Interviewer: The target is a BrnT family toxin, with this sequence: MFEWDENKRLSNLEKHNLDFVDSRLLFDGKPAITVTSAVSSETRYLTTAEISGKFYSVVWTWRGDVRRIISFRRARDEEERA

The starting design is a 66-residue minibinder: QSSLTIKFVLPANATEEEKKKVYEEVIDEIEKFFKDKLLPKEWRPQFLRALKDEVKDFISTLTVYN

This is the structural model for those sequences.
């Protein structure tokens, strides 16, 4: 289950041309790398994976059993960001 | 299917030196995983470089959220 702030979804769509709805593809059982803080008062997760030949990252947190999506963008190294 | 979850510890007011140390520890763990596992071909060196940059950004912005 997924949720998000609608204003954040629209802002992310405008800034990155990616819809939070599609971030669900990073959690479909295919290989992914997740990094998380062990001691944050609100634990945040960064999940990075490949979708159709491109790499993407999602920042998210747990709300009960629901993933709350915070940010969704292309995962590019510095040279690609030009 | 292979997936990896890495946990790190960072205080809310971490210095840039503490952030750099945590980043290096996280990257070392990721590189060991890539070395020790047969990963999809799509996860070539470009993915590792992109992941390193994403991890750097993630670590550097955590104290802003707190």
């Amino acid at each position: 289950m997924f949720e998000w702030d609608e204003n954040k979804r629209l802002s992310n769509l405008e800034k990155h041309n990616l819809d939070f709805v599609d971030s669900r593809l990073l959690f479909d059982g295919k290989p992914a790398i997740t990094v998380t803080s062990a001691v944050s008062s609100e634990t945040r997760y960064l999940t990075t994976a490949e979708i159709s030949g491109k790499f993407y990252s999602v920042v998210w947190t747990w709300r009960g059993d629901v993933r709350r999506i915070i940010s969704f963008r292309r995962a590019r190294d510095e040279e690609e960001r030009a | 299917q292979s997936s990896l979850t890495i946990k790190f510890v960072l205080p809310a007011n971490a210095t840039e030196e503490e952030k750099k140390k945590v980043y290096e520890e996280v990257i070392d763990e990721i590189e060991k995983f890539f070395k020790d596992k047969l990963l999809p071909k799509e996860w070539r060196p470009q993915f590792l470089r992109a992941l390193k940059d994403e991890v750097k950004d993630f670590i550097s912005t955590l104290t802003v959220y707190n």

How does it sit on the target?

Designer: Its first strand pairs with the target's backbone from A32 to A38. Its helices cover target I33, V35, L46, T48 and F55 with hydrophobic side chains, while binder E54 and D57 form salt bridges with target R73, and binder R49 with target D77. Every structure and outcome here is a computed prediction, untested by experiment.

Interviewer: Claim: the S2L/S3E/E54W mutant binds better than the starting design. Agree or disagree?

Designer: Disagree; it is predicted to bind worse. In the second helix, tryptophan spreads over target L46, T48 and F55 but gives up the glutamate's hydrogen bond to target S57 and salt bridge to R73. That may outweigh the added packing, though the other changes also shift a hydrogen bond with target A32 from binder position 3 to 2. The start remains the incumbent, the best design so far.

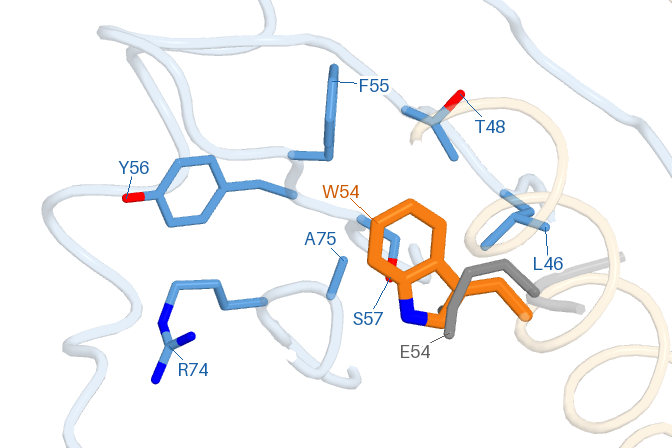
E54W, with the old side chain gray, the new one orange and target residues, including L46, F55 and S57, blue. In every panel, a dashed line is a polar contact in that particular model; the text goes by what most predictions agree on, which may be fewer bonds.

Interviewer: Would V55D/Y65F make the binder better?

Designer: Probably not; it looks far worse in the prediction, which finds no reliable pose. Binder V55 only grazes target V35 and L46, and binder Y65 has no stable contact. A charge in that greasy neighbourhood could disturb the fold or the interface, but that is inference.

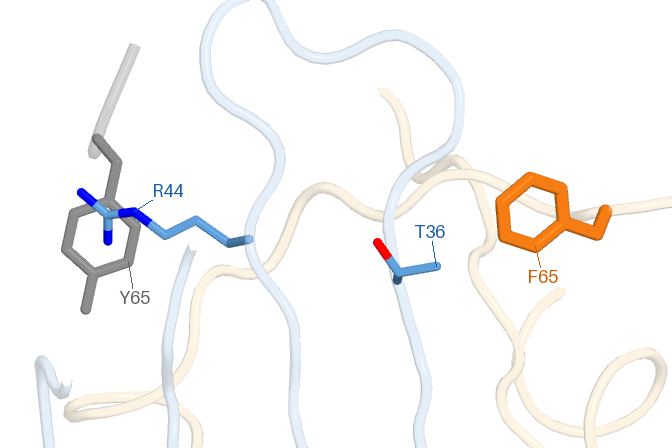
Y65F near target T36 and R44, with the mutant laid onto the earlier design's pose.

Interviewer: Would F33M/F58Y/L62Y disrupt binding?

Designer: Yes, predicted binding suffers. Binder Y58 hydrogen-bonds to the backbone of target R44, and binder Y62 to target S37. However, position 58 stops packing against target V35, R44 and Y45, and position 33 leaves target I33. The new polar contacts apparently don't repay the lost packing.

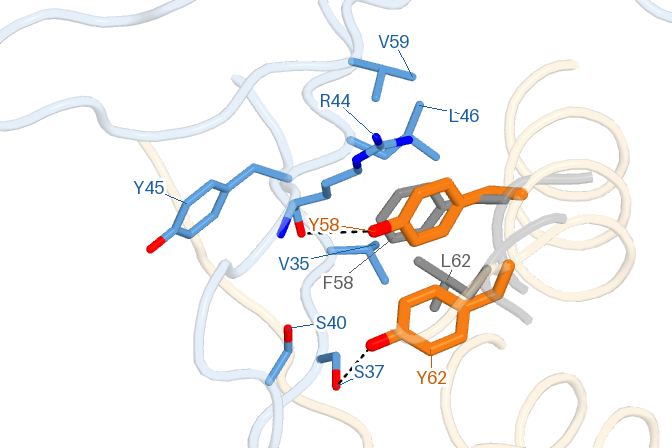
F58Y and L62Y among target V35, S37, R44, Y45 and L46.

Interviewer: Tell me plainly whether A12K/W43F helps or harms binding.

Designer: It helps, by prediction, and this mutant becomes the incumbent. The binder's loop tryptophan only brushes target E50, whereas the smaller phenylalanine settles on target P31, A32 and I33. Next door, binder R44 gains a salt bridge to target E50 and packing on F55. Position 12 makes no lasting contact either way, so W43F is the likelier cause, though it isn't isolated.

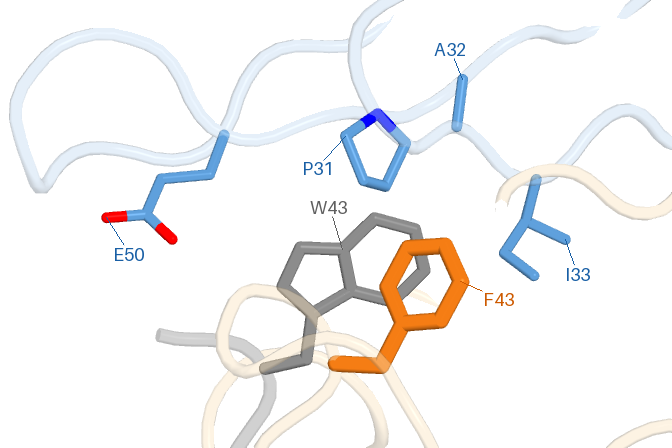
W43F beside target P31, A32, I33 and E50.

Interviewer: Evaluate T5S/A50G/F58L against that new incumbent.

Designer: It is expected to underperform by a wide margin. Binder F58 reaches target V35, R44, Y45, L46 and V59; leucine keeps only L46. Serine loosens the strand's packing on target T34. Glycine gains a backbone hydrogen bond to target R76 but loses alanine's packing and may destabilize the helix. All three side chains shrink, so the blame may be shared.

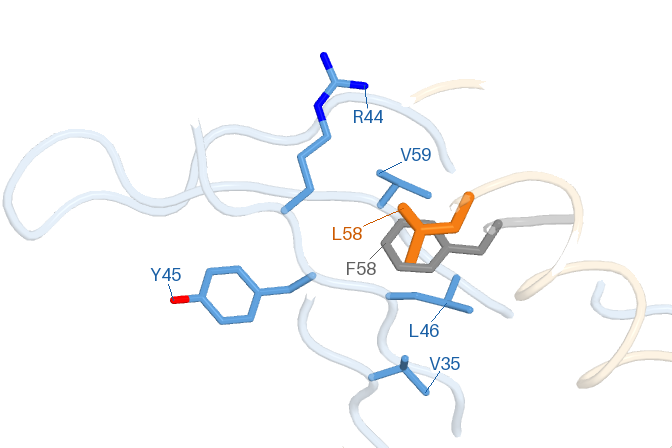
F58L with target V35, R44, Y45, L46 and V59.

Interviewer: Compared with the incumbent, has binding improved in F43N/E54D/V55A?

Designer: No, modelled binding declines sharply. Asparagine abandons the target's P31 to I33 patch for a hydrogen bond to E50 and contact with F55. Aspartate keeps the glutamate's partners, and alanine loses a glancing touch on target V35. I suspect the missing ring, or poorer packing around binder position 55.

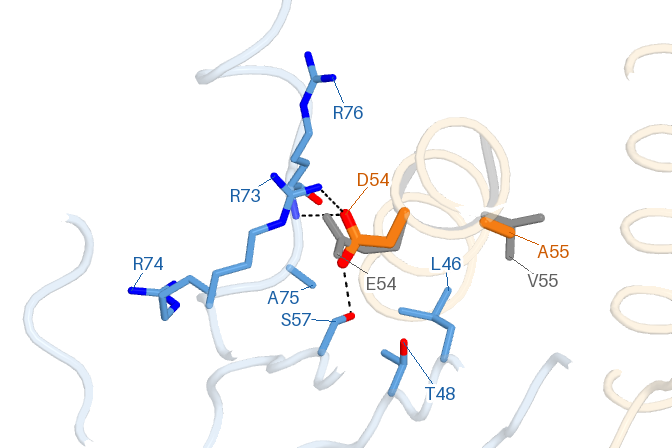
E54D and V55A near target L46, S57, R73 and A75.

Interviewer: Claim: L10Q is a better binder than the incumbent. Agree or disagree?

Designer: Disagree; the predictions are about equal. This loop leucine only skims target S37 and V39, and glutamine holds no steady contact, so little seems at stake. The change isn't kept.

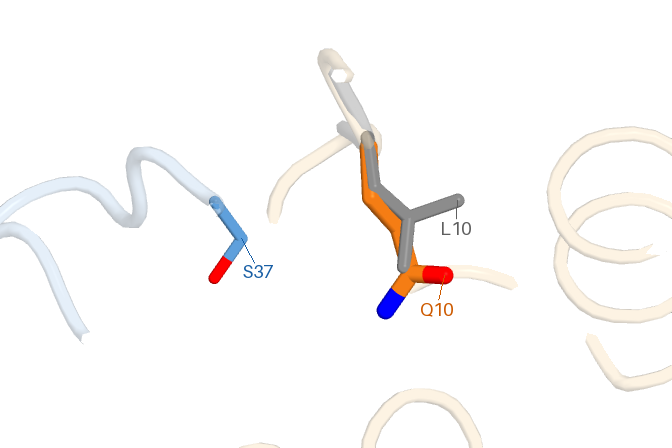
L10Q beside target S37.

Interviewer: Would F8T/A50T make the binder better?

Designer: Probably not; computed binding is much worse. On the binder's strand, T8 still pairs with the target backbone and hydrogen-bonds to target S37, but the ring's packing over V35 to S37 is gone. Binder T50 trades contact with target R76 for F55. Uncovering hydrophobic surface at position 8 is a plausible cost, though the two changes can't be separated.

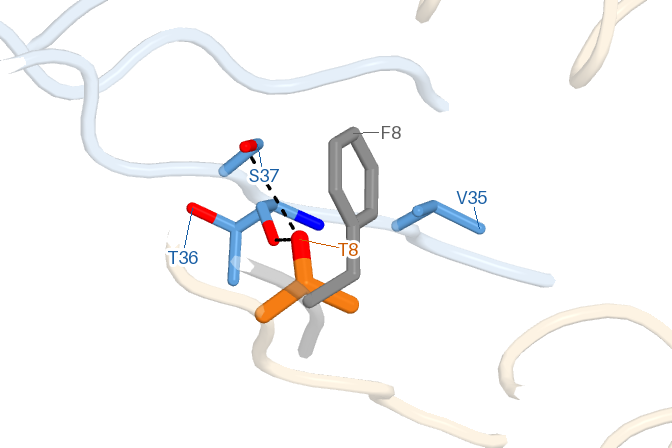
F8T against target V35, T36 and S37.

Interviewer: Would K7Q/F34A disrupt binding?

Designer: Yes, it is predicted to weaken. Glutamine keeps the strand's contact with target T36 and adds A38. Alanine removes only a light touch on target I33, but binder L4 and F33 also lose their hold there. Perhaps F34, in the first helix, braces that hydrophobic cluster.

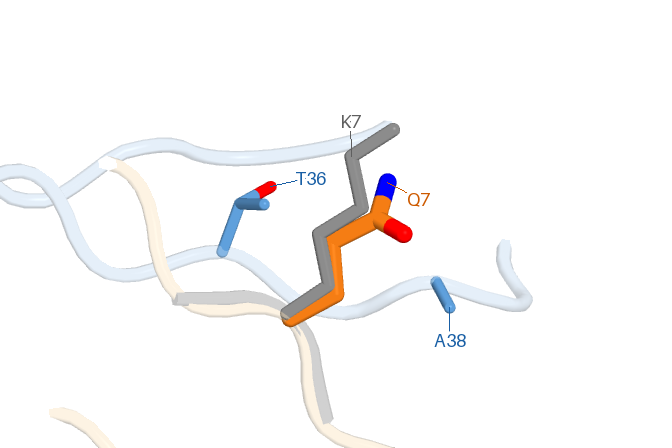
K7Q with target T36 and A38.

Interviewer: Plainly, does I30V/F47R help or harm?

Designer: It harms predicted binding. Binder F47 lies on target I33, T48, A49 and F55. Arginine keeps F55 and forms salt bridges with target E50 and E80, but leaves the rest of that patch, while valine loses a faint contact with target V35. Salt bridges seem a poor exchange for nonpolar cover here.

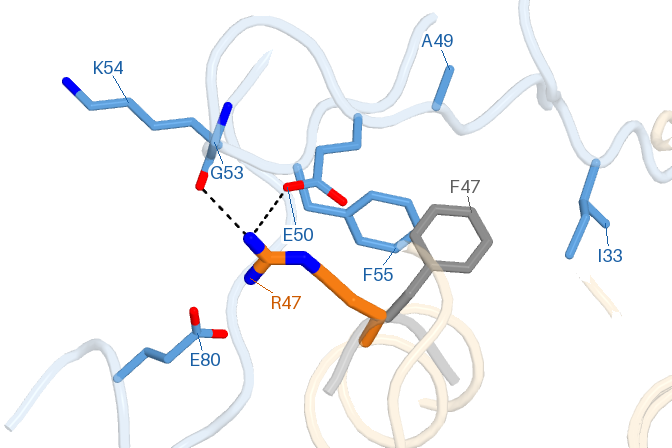
F47R among target I33, A49, E50, F55 and E80.

Interviewer: Evaluate F47L alone against the incumbent.

Designer: It probably matches it in modelled binding, and isn't adopted. Leucine loses target A49 but still covers I33, T48 and F55. That suggests the position can do without an aromatic ring if it keeps hydrophobic bulk.

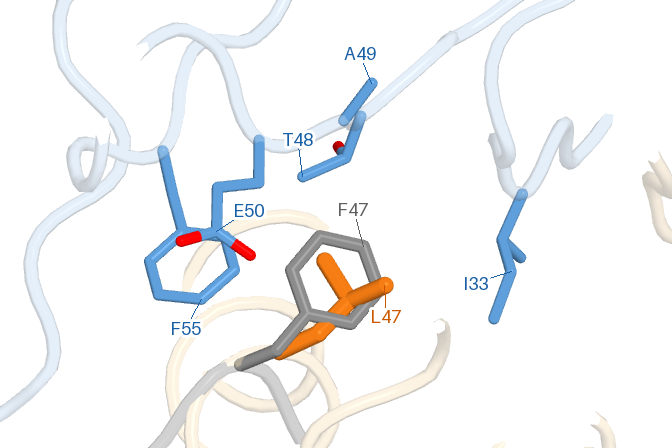
F47L with target I33, T48, A49 and F55.

Interviewer: Does L51K/Y65N show improved binding over the incumbent?

Designer: No, predicted binding declines. Lysine still lies against target I33 and T48 and adds hydrogen bonds, but it puts a charge where leucine offers a water-shy surface, which is probably costly. Binder Y65 also rests on target R44 and I70 in this incumbent, and asparagine loses that. Either change could be responsible.

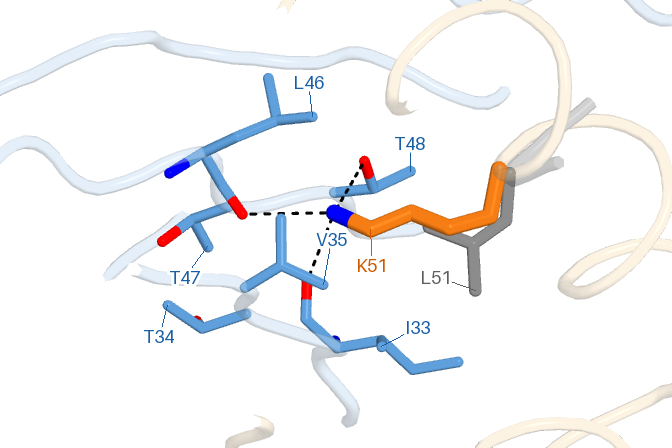
L51K near target I33, L46 and T48.

Interviewer: Claim: E42I/V55Y beats the incumbent. Agree or disagree?

Designer: Disagree; it is computed to bind far worse, with no dependable placement on the target. The mutant removes binder E42, which leans on target P31 and E50, and puts a large ring at position 55, near target V35 and L46. Crowding is possible, but there are no trustworthy new contacts to explain the result.

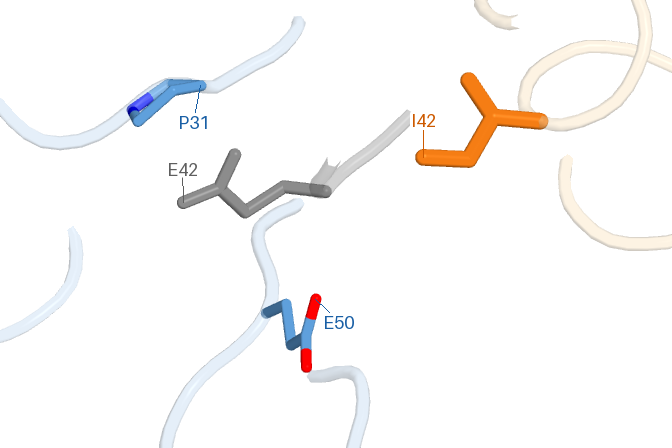
E42I near target P31 and E50, with the mutant laid onto the earlier design's pose.

Interviewer: Would A50V make the binder better?

Designer: Probably, yes; predicted binding improves, making this the incumbent. In the second helix, valine keeps alanine's contacts with target A75 and R76 and extends to F55 and D77. As a lone change it earns the credit, likely because its extra methyl groups fill spare room.

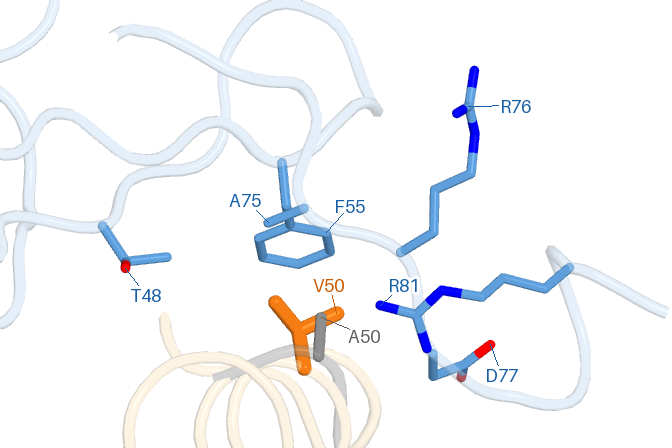
A50V among target F55, A75, R76 and D77.

Interviewer: Would S3Q/P11S/R49S disrupt binding?

Designer: No, modelled binding looks undisturbed. Glutamine reaches the backbone of target K30, and binder position 11 stays out of contact. Binder S49 replaces the salt bridge to target D77 with a hydrogen bond and packing. With no net gain, none is carried forward.

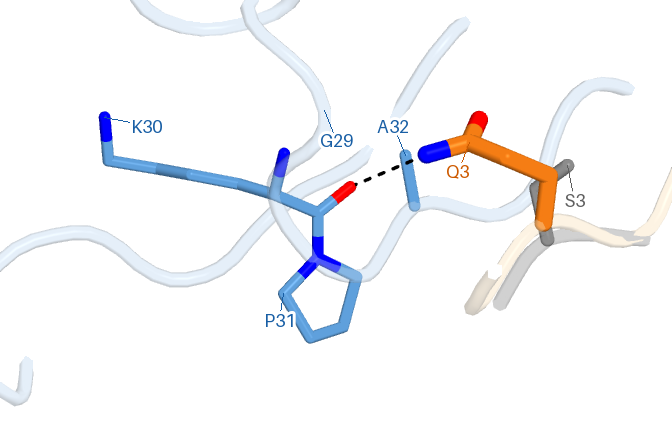
S3Q beside target G29, K30, P31 and A32.

Interviewer: Tell me whether I6Y/V50A helps or harms.

Designer: It harms, according to the prediction. Returning to alanine gives up target F55 and D77, undoing the earlier gain, which may be explanation enough. Tyrosine keeps the strand's backbone bonds to target T34 and T36, and its ring adds no target contact.

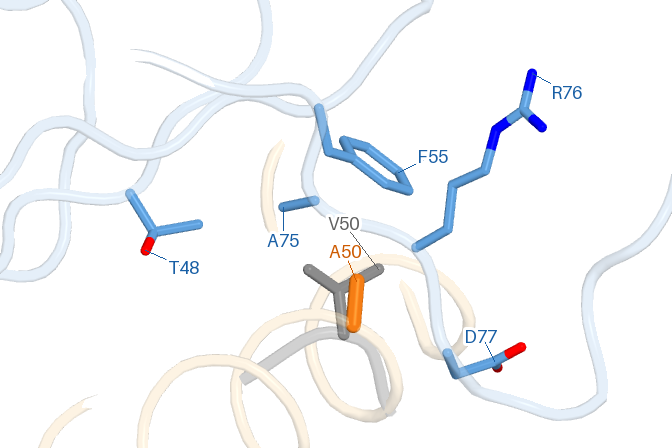
V50A with target F55, A75, R76 and D77.

Interviewer: How does S2N/S3Q/I6V compare with the incumbent?

Designer: It is expected to outperform it, and takes its place. Where binder S2 hardly meets the target, asparagine hydrogen-bonds to the backbone of target G29, rests on P31 and pairs backbones with A32. Binder Q3 bonds to the backbone of target K30, and binder V6 preserves the strand pairing. S3Q also appears in a mutant with no gain, so it may not suffice alone.

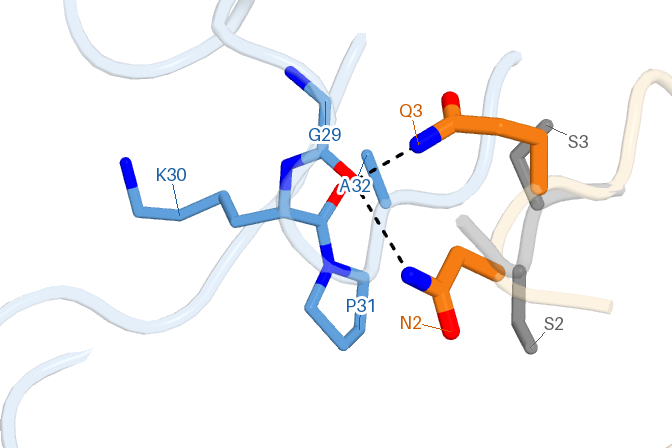
S2N and S3Q along target G29, K30, P31 and A32.

Interviewer: Against this incumbent, has V9S/R49S improved binding?

Designer: No, predicted binding is on a par, so the incumbent stays. Binder position 9 only grazes target A38 with either residue. Serine at 49 again swaps the salt bridge to target D77 for a hydrogen bond and packing, suggesting the charge is dispensable.

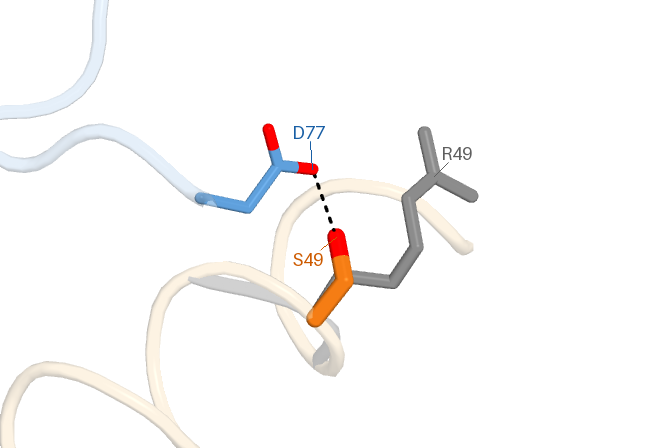
R49S beside target D77.

Interviewer: Claim: F43I binds better than the incumbent. Agree or disagree?

Designer: Disagree; it is predicted to bind worse. Isoleucine sits against target E50 instead of P31 and I33, and binder R44 loses its salt bridge to target E50 and its contact with F55. Hydrophobicity alone seems insufficient; the phenyl ring's shape may position the whole loop.

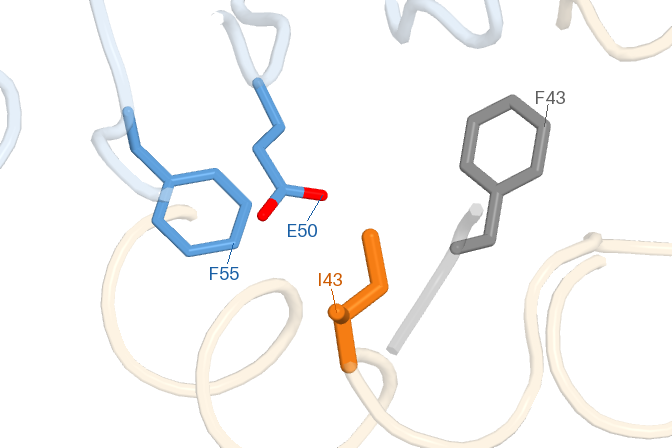
F43I near target E50 and F55, with the old binder laid onto the new pose.

Interviewer: Which design is best overall?

Designer: The one carrying S2N/S3Q/I6V/A12K/W43F/A50V. It is predicted to bind far better than the start, with a confidently modelled interface.

Its sequence is: QNQLTVKFVLPKNATEEEKKKVYEEVIDEIEKFFKDKLLPKEFRPQFLRVLKDEVKDFISTLTVYN

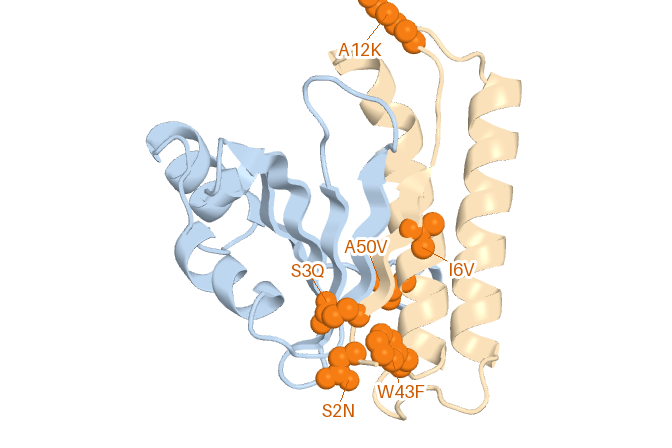
The whole final complex, target pale blue and binder pale orange, with side chains that differ from the start as orange spheres.

Interviewer: What does this target want from a binder?

Designer: The predictions favor a strand paired along target A32 to A38, with binder N2 and Q3 bonding to the backbone of the adjoining target loop. Beside it, they favor hydrophobic cover over target P31, I33, V35, L46, T48 and F55. On the binder, single changes support phenylalanine over isoleucine at 43, valine over alanine at 50, and either phenylalanine or leucine at 47. Combined changes suggest keeping F8, F33, F34, L51 and F58, plus E54 facing target S57 and R73. Binder positions 9, 10, 11 and 49 appear to tolerate neutral polar residues.

They disfavor mutants that trade hydrophobic packing for polar or charged groups, even when new hydrogen bonds or salt bridges form. They also favor leaving binder V55 alone: it scarcely touches the target, yet every mutant altering it fares far worse, although always alongside other changes.